User: The target is an RHS repeat-associated core domain-containing protein from Enterobacterales, or possibly one domain of it: MHYNTFRYYAPDAGRFTQQDPIGLMGGLNLYQYAPNPVGWVDPWGLAKCGVGEYKDVGGHHVHGKAGFKNNSSYDPKKGFSISQDYMNKQGWSHQDMTNYQRSAFTDLAKSGRPNTLAEHTKIAVDALKAGGATTKQARDLVAQSLWNLRKQGALTPSNIPWN

The starting design is a 67-residue minibinder: MSKARRELADALMLLLLDVVEEGEPDSPFAQRIDELMKKAAKENEPWDKVYEEYQKLLEEYEKKRRQ

A model of the two together, with the target as the first chain:
Amino acid sequence: MHYNTFRYYAPDAGRFTQQDPIGLMGGLNLYQYAPNPVGWVDPWGLAKCGVGEYKDVGGHHVHGKAGFKNNSSYDPKKGFSISQDYMNKQGWSHQDMTNYQRSAFTDLAKSGRPNTLAEHTKIAVDALKAGGATTKQARDLVAQSLWNLRKQGALTPSNIPWN
Amino acid sequence: MSKARRELADALMLLLLDVVEEGEPDSPFAQRIDELMKKAAKENEPWDKVYEEYQKLLEEYEKKRRQ
């Protein structure tokens, strides 16, 4: 098994479960499996690529932070986020993402359906797409956000935002 | 959490993404994935039972997709 088969199976979860800047940058740069993996290496911190923990990059929480505010394991400053600068470079609208989240969480609250991680994850994917991300881009970012939540021990939403 | 449980939780997260991308975040599969991720994260749940539930869930999901 060679190092570059890592993207089909990641038993060490290096690209999705690491919270250090190199791991997040490698996953978002697709260093291990991107079209030009050699060109991704940034020997300086990966937070400069615009994704990572909110305290380092600010911007948009991929899983809305208000959904976890009553979960004692969750720290919103550690939540997986994409910076405003990253969204600007992509041509994505942070406001469209937030508007979608507000609408979708309002619908969840009215629906009577359970407040589950699956519901929050669907909203996270669709909010990124509403902001301009492709399905593949949204899936990649949401996978990293899920690994962030697991590392925090915060896989259970505790609140419906805007409710 | 042990390495085996961590890898199972990671596999369940990818499976969860597949289910929600199909537009079914409230489906029975999504609910079972949510529950099993919580069990995999807890060391007090018997591993043999957690792994059997995962295998059954995966088999049922893959069978449904082939239909």

Where does it sit on the target?

Advisor: The binder's first helix lies across a largely helical site, where the target's nonpolar L117, A118, V142, A143, L146 and W147 are bordered by its positively charged K122, R139 and R150. The binder's following loop and second helix add contacts. All structures and outcomes here are computed predictions, untested by experiment.

User: In the binder's first helix, E7 has no steady contact, while V20 rests against target A118 and K122. Does E7D/V20T retain, exceed or fall short of the starting design's binding?

Advisor: It is predicted to fall short, so the start remains the running best. The binder shifts, with D7 grazing target L28 and T20 keeping valine's partners. A hydroxyl may suit that packing less than a methyl, but neither substitution is tested alone.

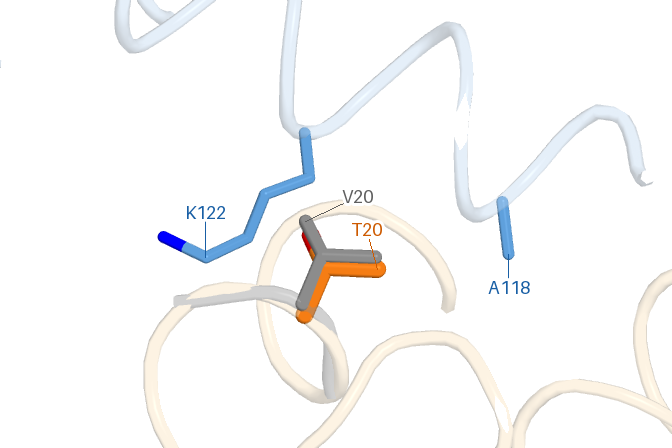
V20T beside target A118 and K122, with the old binder laid onto the new pose, the old side chain gray, the new one orange and target residues blue. Here and below, any dashes link polar atoms that lie close in one sampled model; the text goes by what most predictions agree on, which may be fewer bonds.

User: Binder M13, in the first helix, lies against target L146, W147 and R150. Is the M13E mutant a stronger binder?

Advisor: Yes, it is predicted to be far stronger, and it becomes the running best. E13 gives up target W147 but keeps L146 and R150, forming a salt bridge with the arginine that probably explains the gain. As the pose adjusts, binder E7 also reaches target Y9, and binder A9 meets target R150.

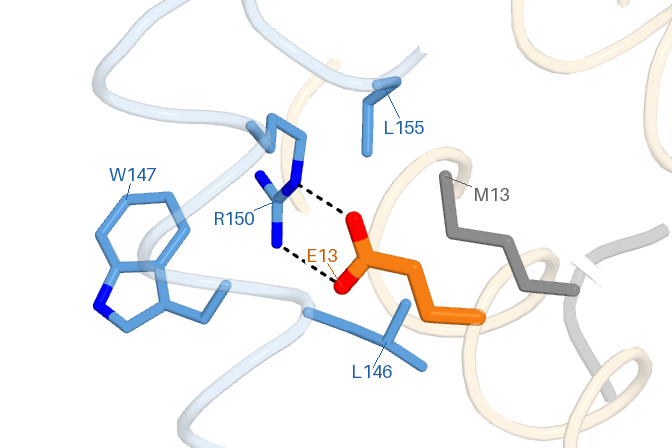
M13E with target L146, W147, R150 and L155.

User: P25, in the loop after the binder's first helix, nestles against target A118, E119 and K122. Is binding better after P25E, or not?

Advisor: Not better: predicted binding is far worse. No reliable pose emerges, so the new contacts are unknown. Losing proline may loosen the loop, and glutamate may be repelled by target E119.

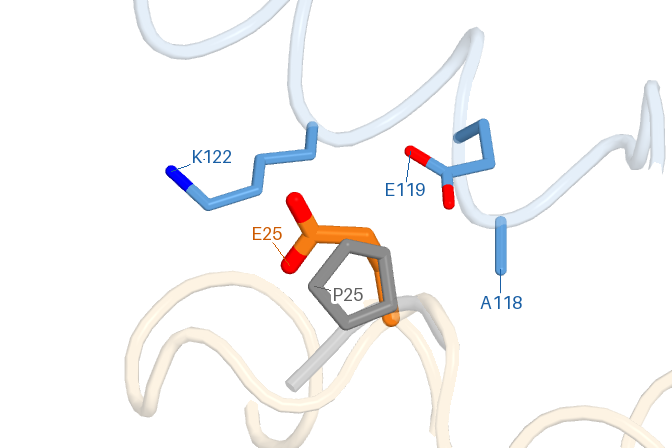
P25E laid onto the earlier pose, with target A118, E119 and K122.

User: Binder D34, in the second helix, only brushes target L117. Would changing it along with that proline, as P25E/D34Q, hurt the binder's grip?

Advisor: Yes, the modelled grip is far weaker, and again the binder cannot be placed with confidence. D34Q fails to rescue the loop substitution, which is damaging enough alone to account for this.

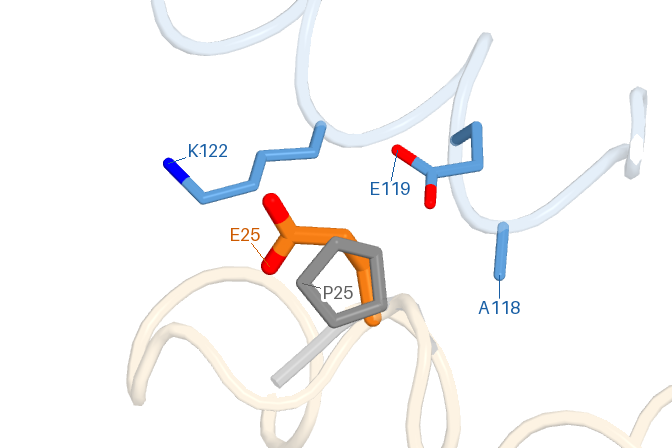
P25E from the double mutant, laid onto the earlier pose near target A118, E119 and K122.

User: Y54, in the binder's third helix, makes no consistent contact. How does Y54W compare with the running best?

Advisor: It is expected to retain about the same binding, and is not carried forward. The pose shifts and binder E7 leaves target Y9, but W54 finds no steady partner either, which probably explains the indifference.

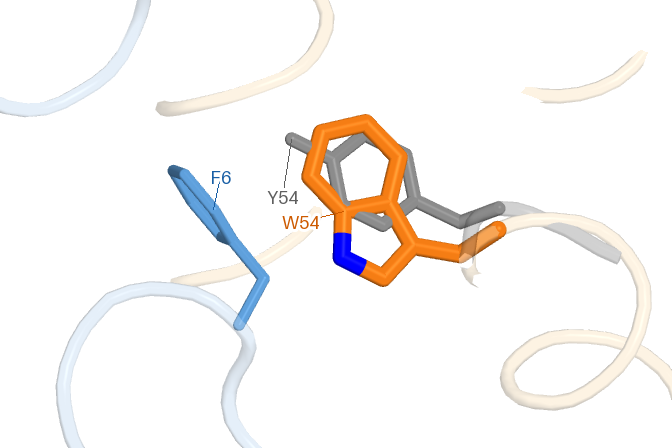
Y54W and target F6, with the old binder laid onto the new pose.

User: Binder E21, late in the first helix, lies along target R139 and forms a salt bridge with it. Is E21K a stronger binder?

Advisor: No, it is predicted to be far weaker. Lysine puts a positive charge beside target R139, probably turning attraction into repulsion. The binder moves, its E7 losing target Y9 and its L16 losing target L117.

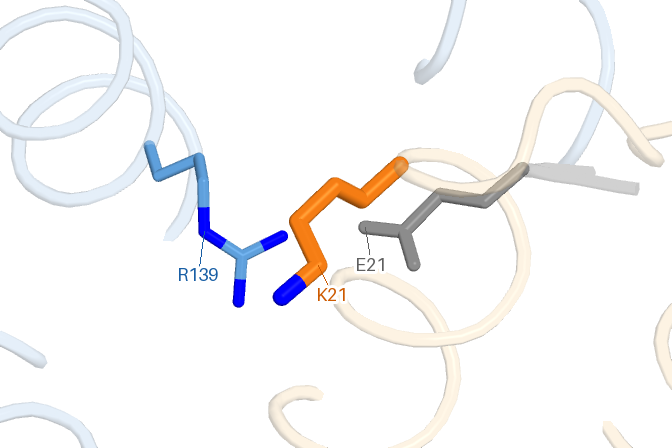
E21K next to target R139.

User: Binder E13 touches target L146 and pairs with the charge of R150. Is binding better after E13H?

Advisor: No, computed binding is worse. H13 keeps both partners, but a hydrogen bond replaces the salt bridge, and a mostly neutral histidine probably attracts arginine less. In the shifted pose, binder L16 gains target L146 while binder E7 loses target Y9.

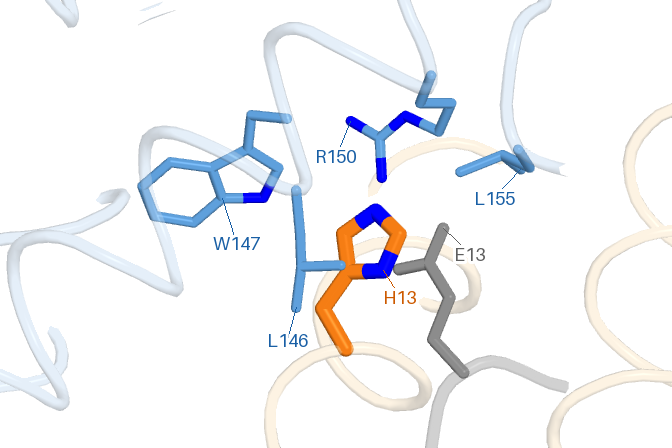
E13H with target L146, W147, R150 and L155.

User: L17, in the binder's first helix, sits among target R139, V142, A143 and L146. Would L17R hurt the grip?

Advisor: Yes, it is predicted to weaken binding greatly. The pose shifts, and of those partners R17 keeps only R139, a like charge. The likely cost is lost hydrophobic packing compounded by repulsion.

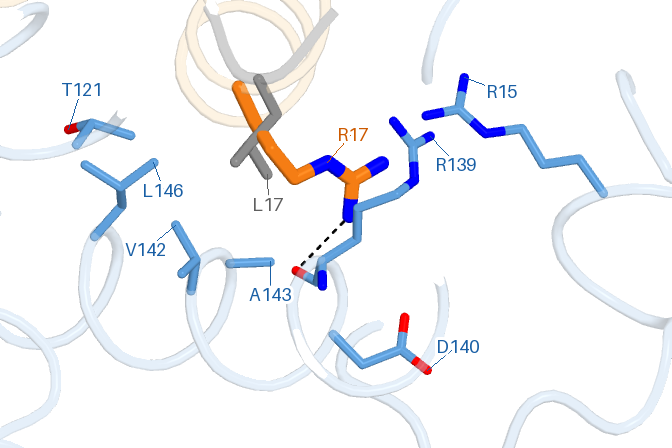
L17R among target residues including R139, V142, A143 and L146.

User: L58, in the binder's third helix, just grazes target T5. Does L58I retain, exceed or fall short of the running best's binding?

Advisor: It roughly retains it in the prediction, and is not adopted. The binder shifts and I58 has no steady contact, suggesting that the original touch contributes little.

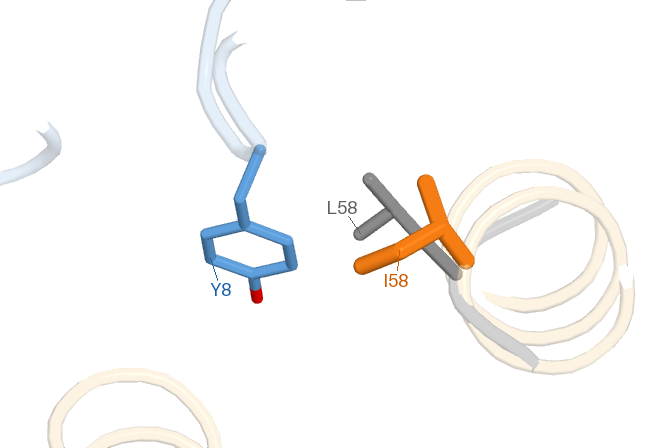
L58I and target Y8, with the old binder laid onto the new pose.

User: Early in the binder's first helix, R6 brushes target R150 and A9 rests against it. Is R6F/A9Q a stronger binder?

Advisor: No, it is modelled as far weaker. The binder adopts a different pose, with its F6 against target L24 and its Q9 lacking a steady partner. Glutamine may crowd a spot suited to alanine, or phenylalanine may favor another patch; their effects cannot be separated.

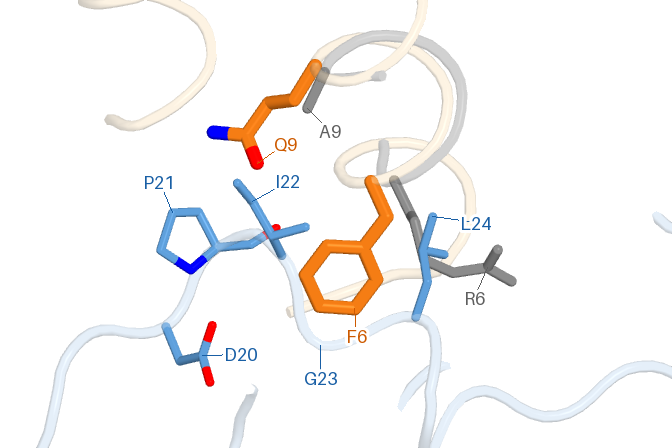
R6F/A9Q with target D20 through L24, the old binder laid onto the new pose.

User: Binder L16, also in the first helix, contacts target L117, A118 and T121. Is binding better after L16F, or not?

Advisor: Predicted binding is essentially unchanged, so leucine stays. F16 keeps those partners and adds target L146. With the shift, binder V20 gains target T121 and binder K38 gains target L155 and T156, but binder D26 loses its salt bridge to target R113. The gains and the loss may cancel.

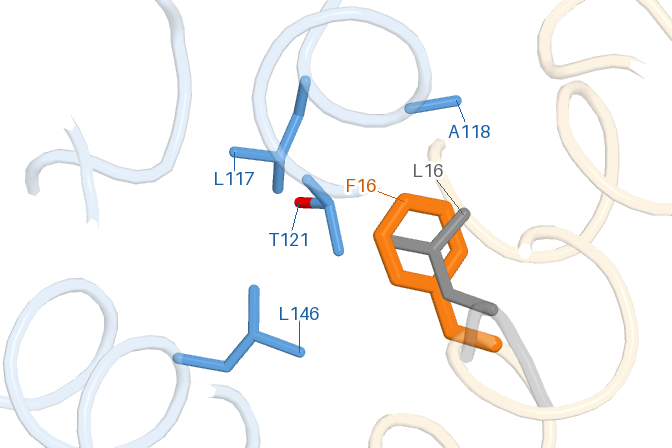
L16F with target L117, A118, T121 and L146.

User: Y51, in the binder's third helix, leans on target Y9. Would Y51M hurt the grip?

Advisor: No, binding is expected to hold steady, and the running best stands. In the shifted pose M51 meets target F6 instead, and binder E7 leaves target Y9. This contact apparently needs no aromatic ring on the binder.

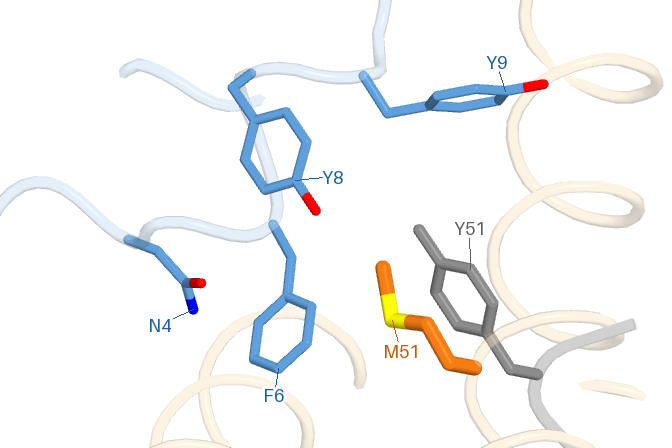
Y51M with target N4, F6, Y8 and Y9.

User: Binder E7 touches target Y9, while R65, in the binder's third helix, has no steady contact. Where does E7I/R65D stand against the running best?

Advisor: Its predicted binding falls far short. The binder docks differently, with I7 against target Y33 and W147, while D65 remains without a partner. A hydrophobic residue at binder position 7 may encourage a poorer arrangement, though the charge reversal could also contribute.

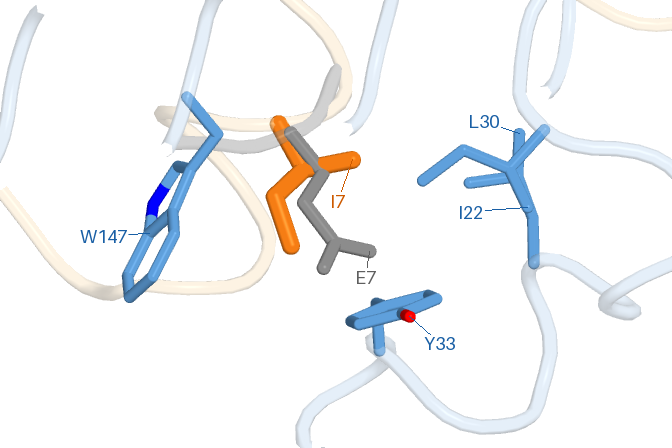
E7I with target I22, L30, Y33 and W147, the old binder laid onto the new pose.

User: One turn beyond binder E7 and its contact with target Y9, binder D10 forms a salt bridge with target R150. Is E7F/D10I a stronger binder?

Advisor: No, it is computed to be far weaker. The pose shifts, bringing F7 against target L30, W44, Q144 and W147, and I10 against target A143, L146, W147 and R150. All that packing may fail to repay the lost salt bridge, but neither substitution can be blamed alone.

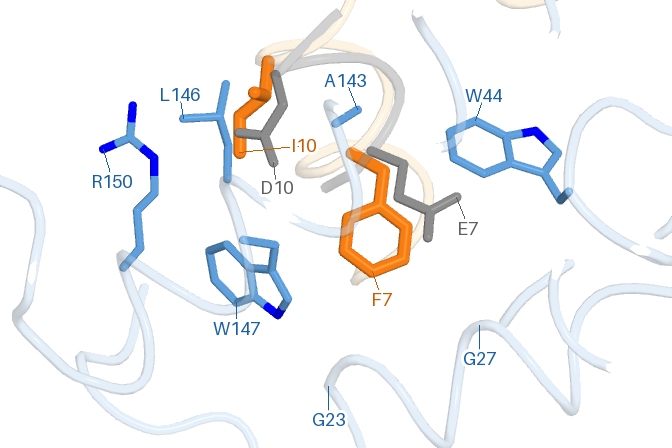
E7F/D10I near target residues including W44, L146, W147 and R150, the old binder laid onto the new pose.

User: Binder E13 contacts target L146 and bridges to R150, and binder D34 skims target L117. Is binding better after E13I/D34Q, or not?

Advisor: Better, according to the prediction, and both substitutions enter the running best. I13 packs against target A143, L146 and W147, while Q34 hydrogen-bonds to the backbone of target L117 and A118. The shift brings binder M1, R6 and A9 onto target W147.

Both salt bridges to target R150 disappear, along with the contacts of binder E7 with target Y9 and binder L17 with target L146. Packing around the tryptophan may outweigh these losses, though this mutant alone cannot divide the credit.

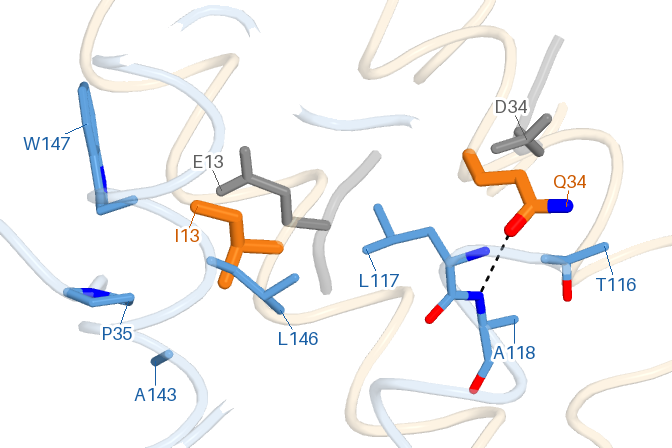
E13I/D34Q with target residues including L117, A118, A143, L146 and W147.

User: Binder E21 still lies along target R139 in a salt bridge. Would E21T hurt the grip?

Advisor: Yes, it is predicted to weaken binding. T21 touches the arginine but cannot pair with its charge. The pose shifts: binder M1, R6 and A9 leave target W147, although binder D10 regains its bridge to target R150. Together with E21K, this suggests that the negative charge itself matters.

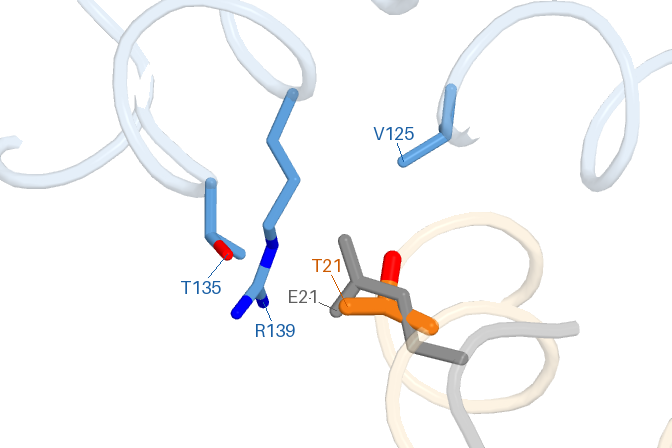
E21T with target V125, T135 and R139.

User: Binder I13 sits against target A143, L146 and W147. Does I13E retain, exceed or fall short of the running best's binding?

Advisor: It falls far short in the prediction. E13 keeps target L146, and binder E13 and D10 both bridge to target R150 again. However, the shift costs target W147 its packing with binder M1 and A9 and its hydrogen bond with binder D10.

Because binder Q34 stays, this isolates isoleucine's advantage in that background. Glutamate's charge pairing apparently beats methionine or histidine, but compact, branched isoleucine may seat the helix better against the nonpolar patch.

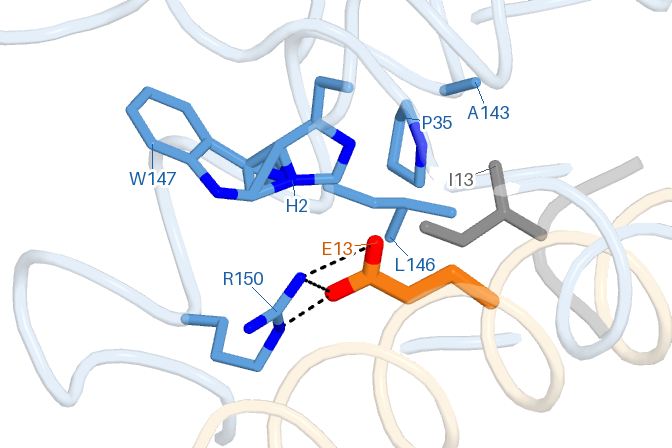
I13E with target residues including A143, L146, W147 and R150.

User: Binder I13 covers that same patch, and binder L17 contacts target R139, V142 and A143. Is I13E/L17V a stronger binder?

Advisor: No, it is predicted to be far weaker, with no pose dependable enough to read contacts from. Valine may be too short to replace leucine, but I13E alone already causes a large drop, so its share is unknown.

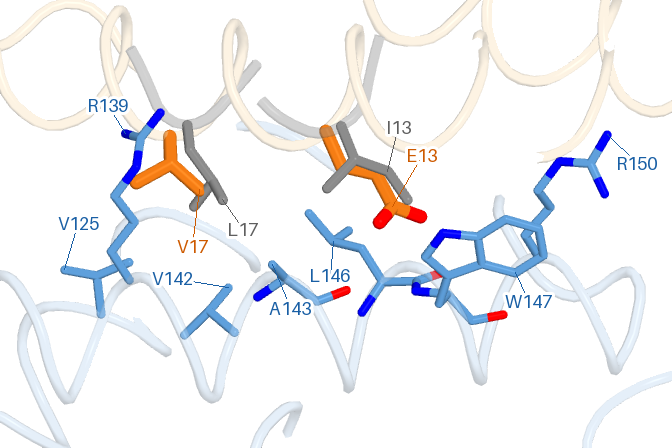
I13E/L17V laid onto the earlier pose, near target residues including R139, V142, A143, L146 and W147.

User: Which design is best overall?

Advisor: The one carrying M13I/D34Q relative to the start. Its predicted binding is far better than the starting design's, and its interface is modelled with confidence: MSKARRELADALILLLLDVVEEGEPDSPFAQRIQELMKKAAKENEPWDKVYEEYQKLLEEYEKKRRQ

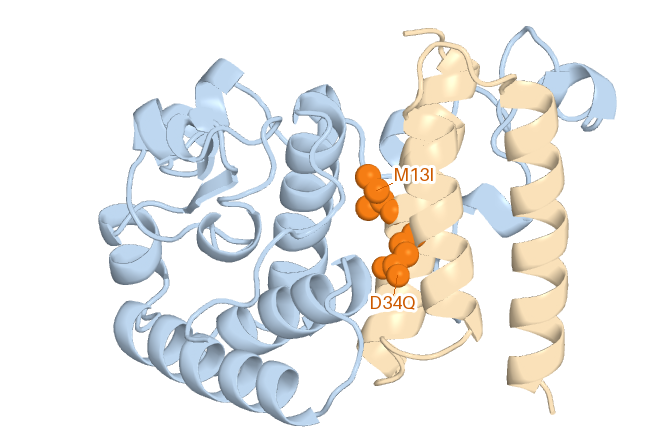
The whole final complex, with the target pale blue, the binder pale orange and the M13I/D34Q side chains as orange spheres.

User: What does this target want from a binder?

Advisor: The predictions favor a first helix with a hydrophobic middle and acidic flanks. They favor isoleucine at binder position 13 against target A143, L146 and W147, leucine at 17 against target V142 and A143, and glutamate at 21 to pair with target R139. Binder position 16 accepts leucine or phenylalanine, and the loop does better with P25 than with glutamate beside target E119. Binder Q34 reaches the target's backbone, though it has no demonstrated benefit of its own.

The predictions disfavor positive charge facing target R139. They also disfavor the mutants with bulky hydrophobic residues at binder positions 6, 7 or 10, or threonine at 20, although those all come as paired substitutions. Single substitutions in the third helix change little. Overall, the models favor close nonpolar packing around target W147, even at the expense of salt bridges to target R150, while keeping the charge pairing with target R139.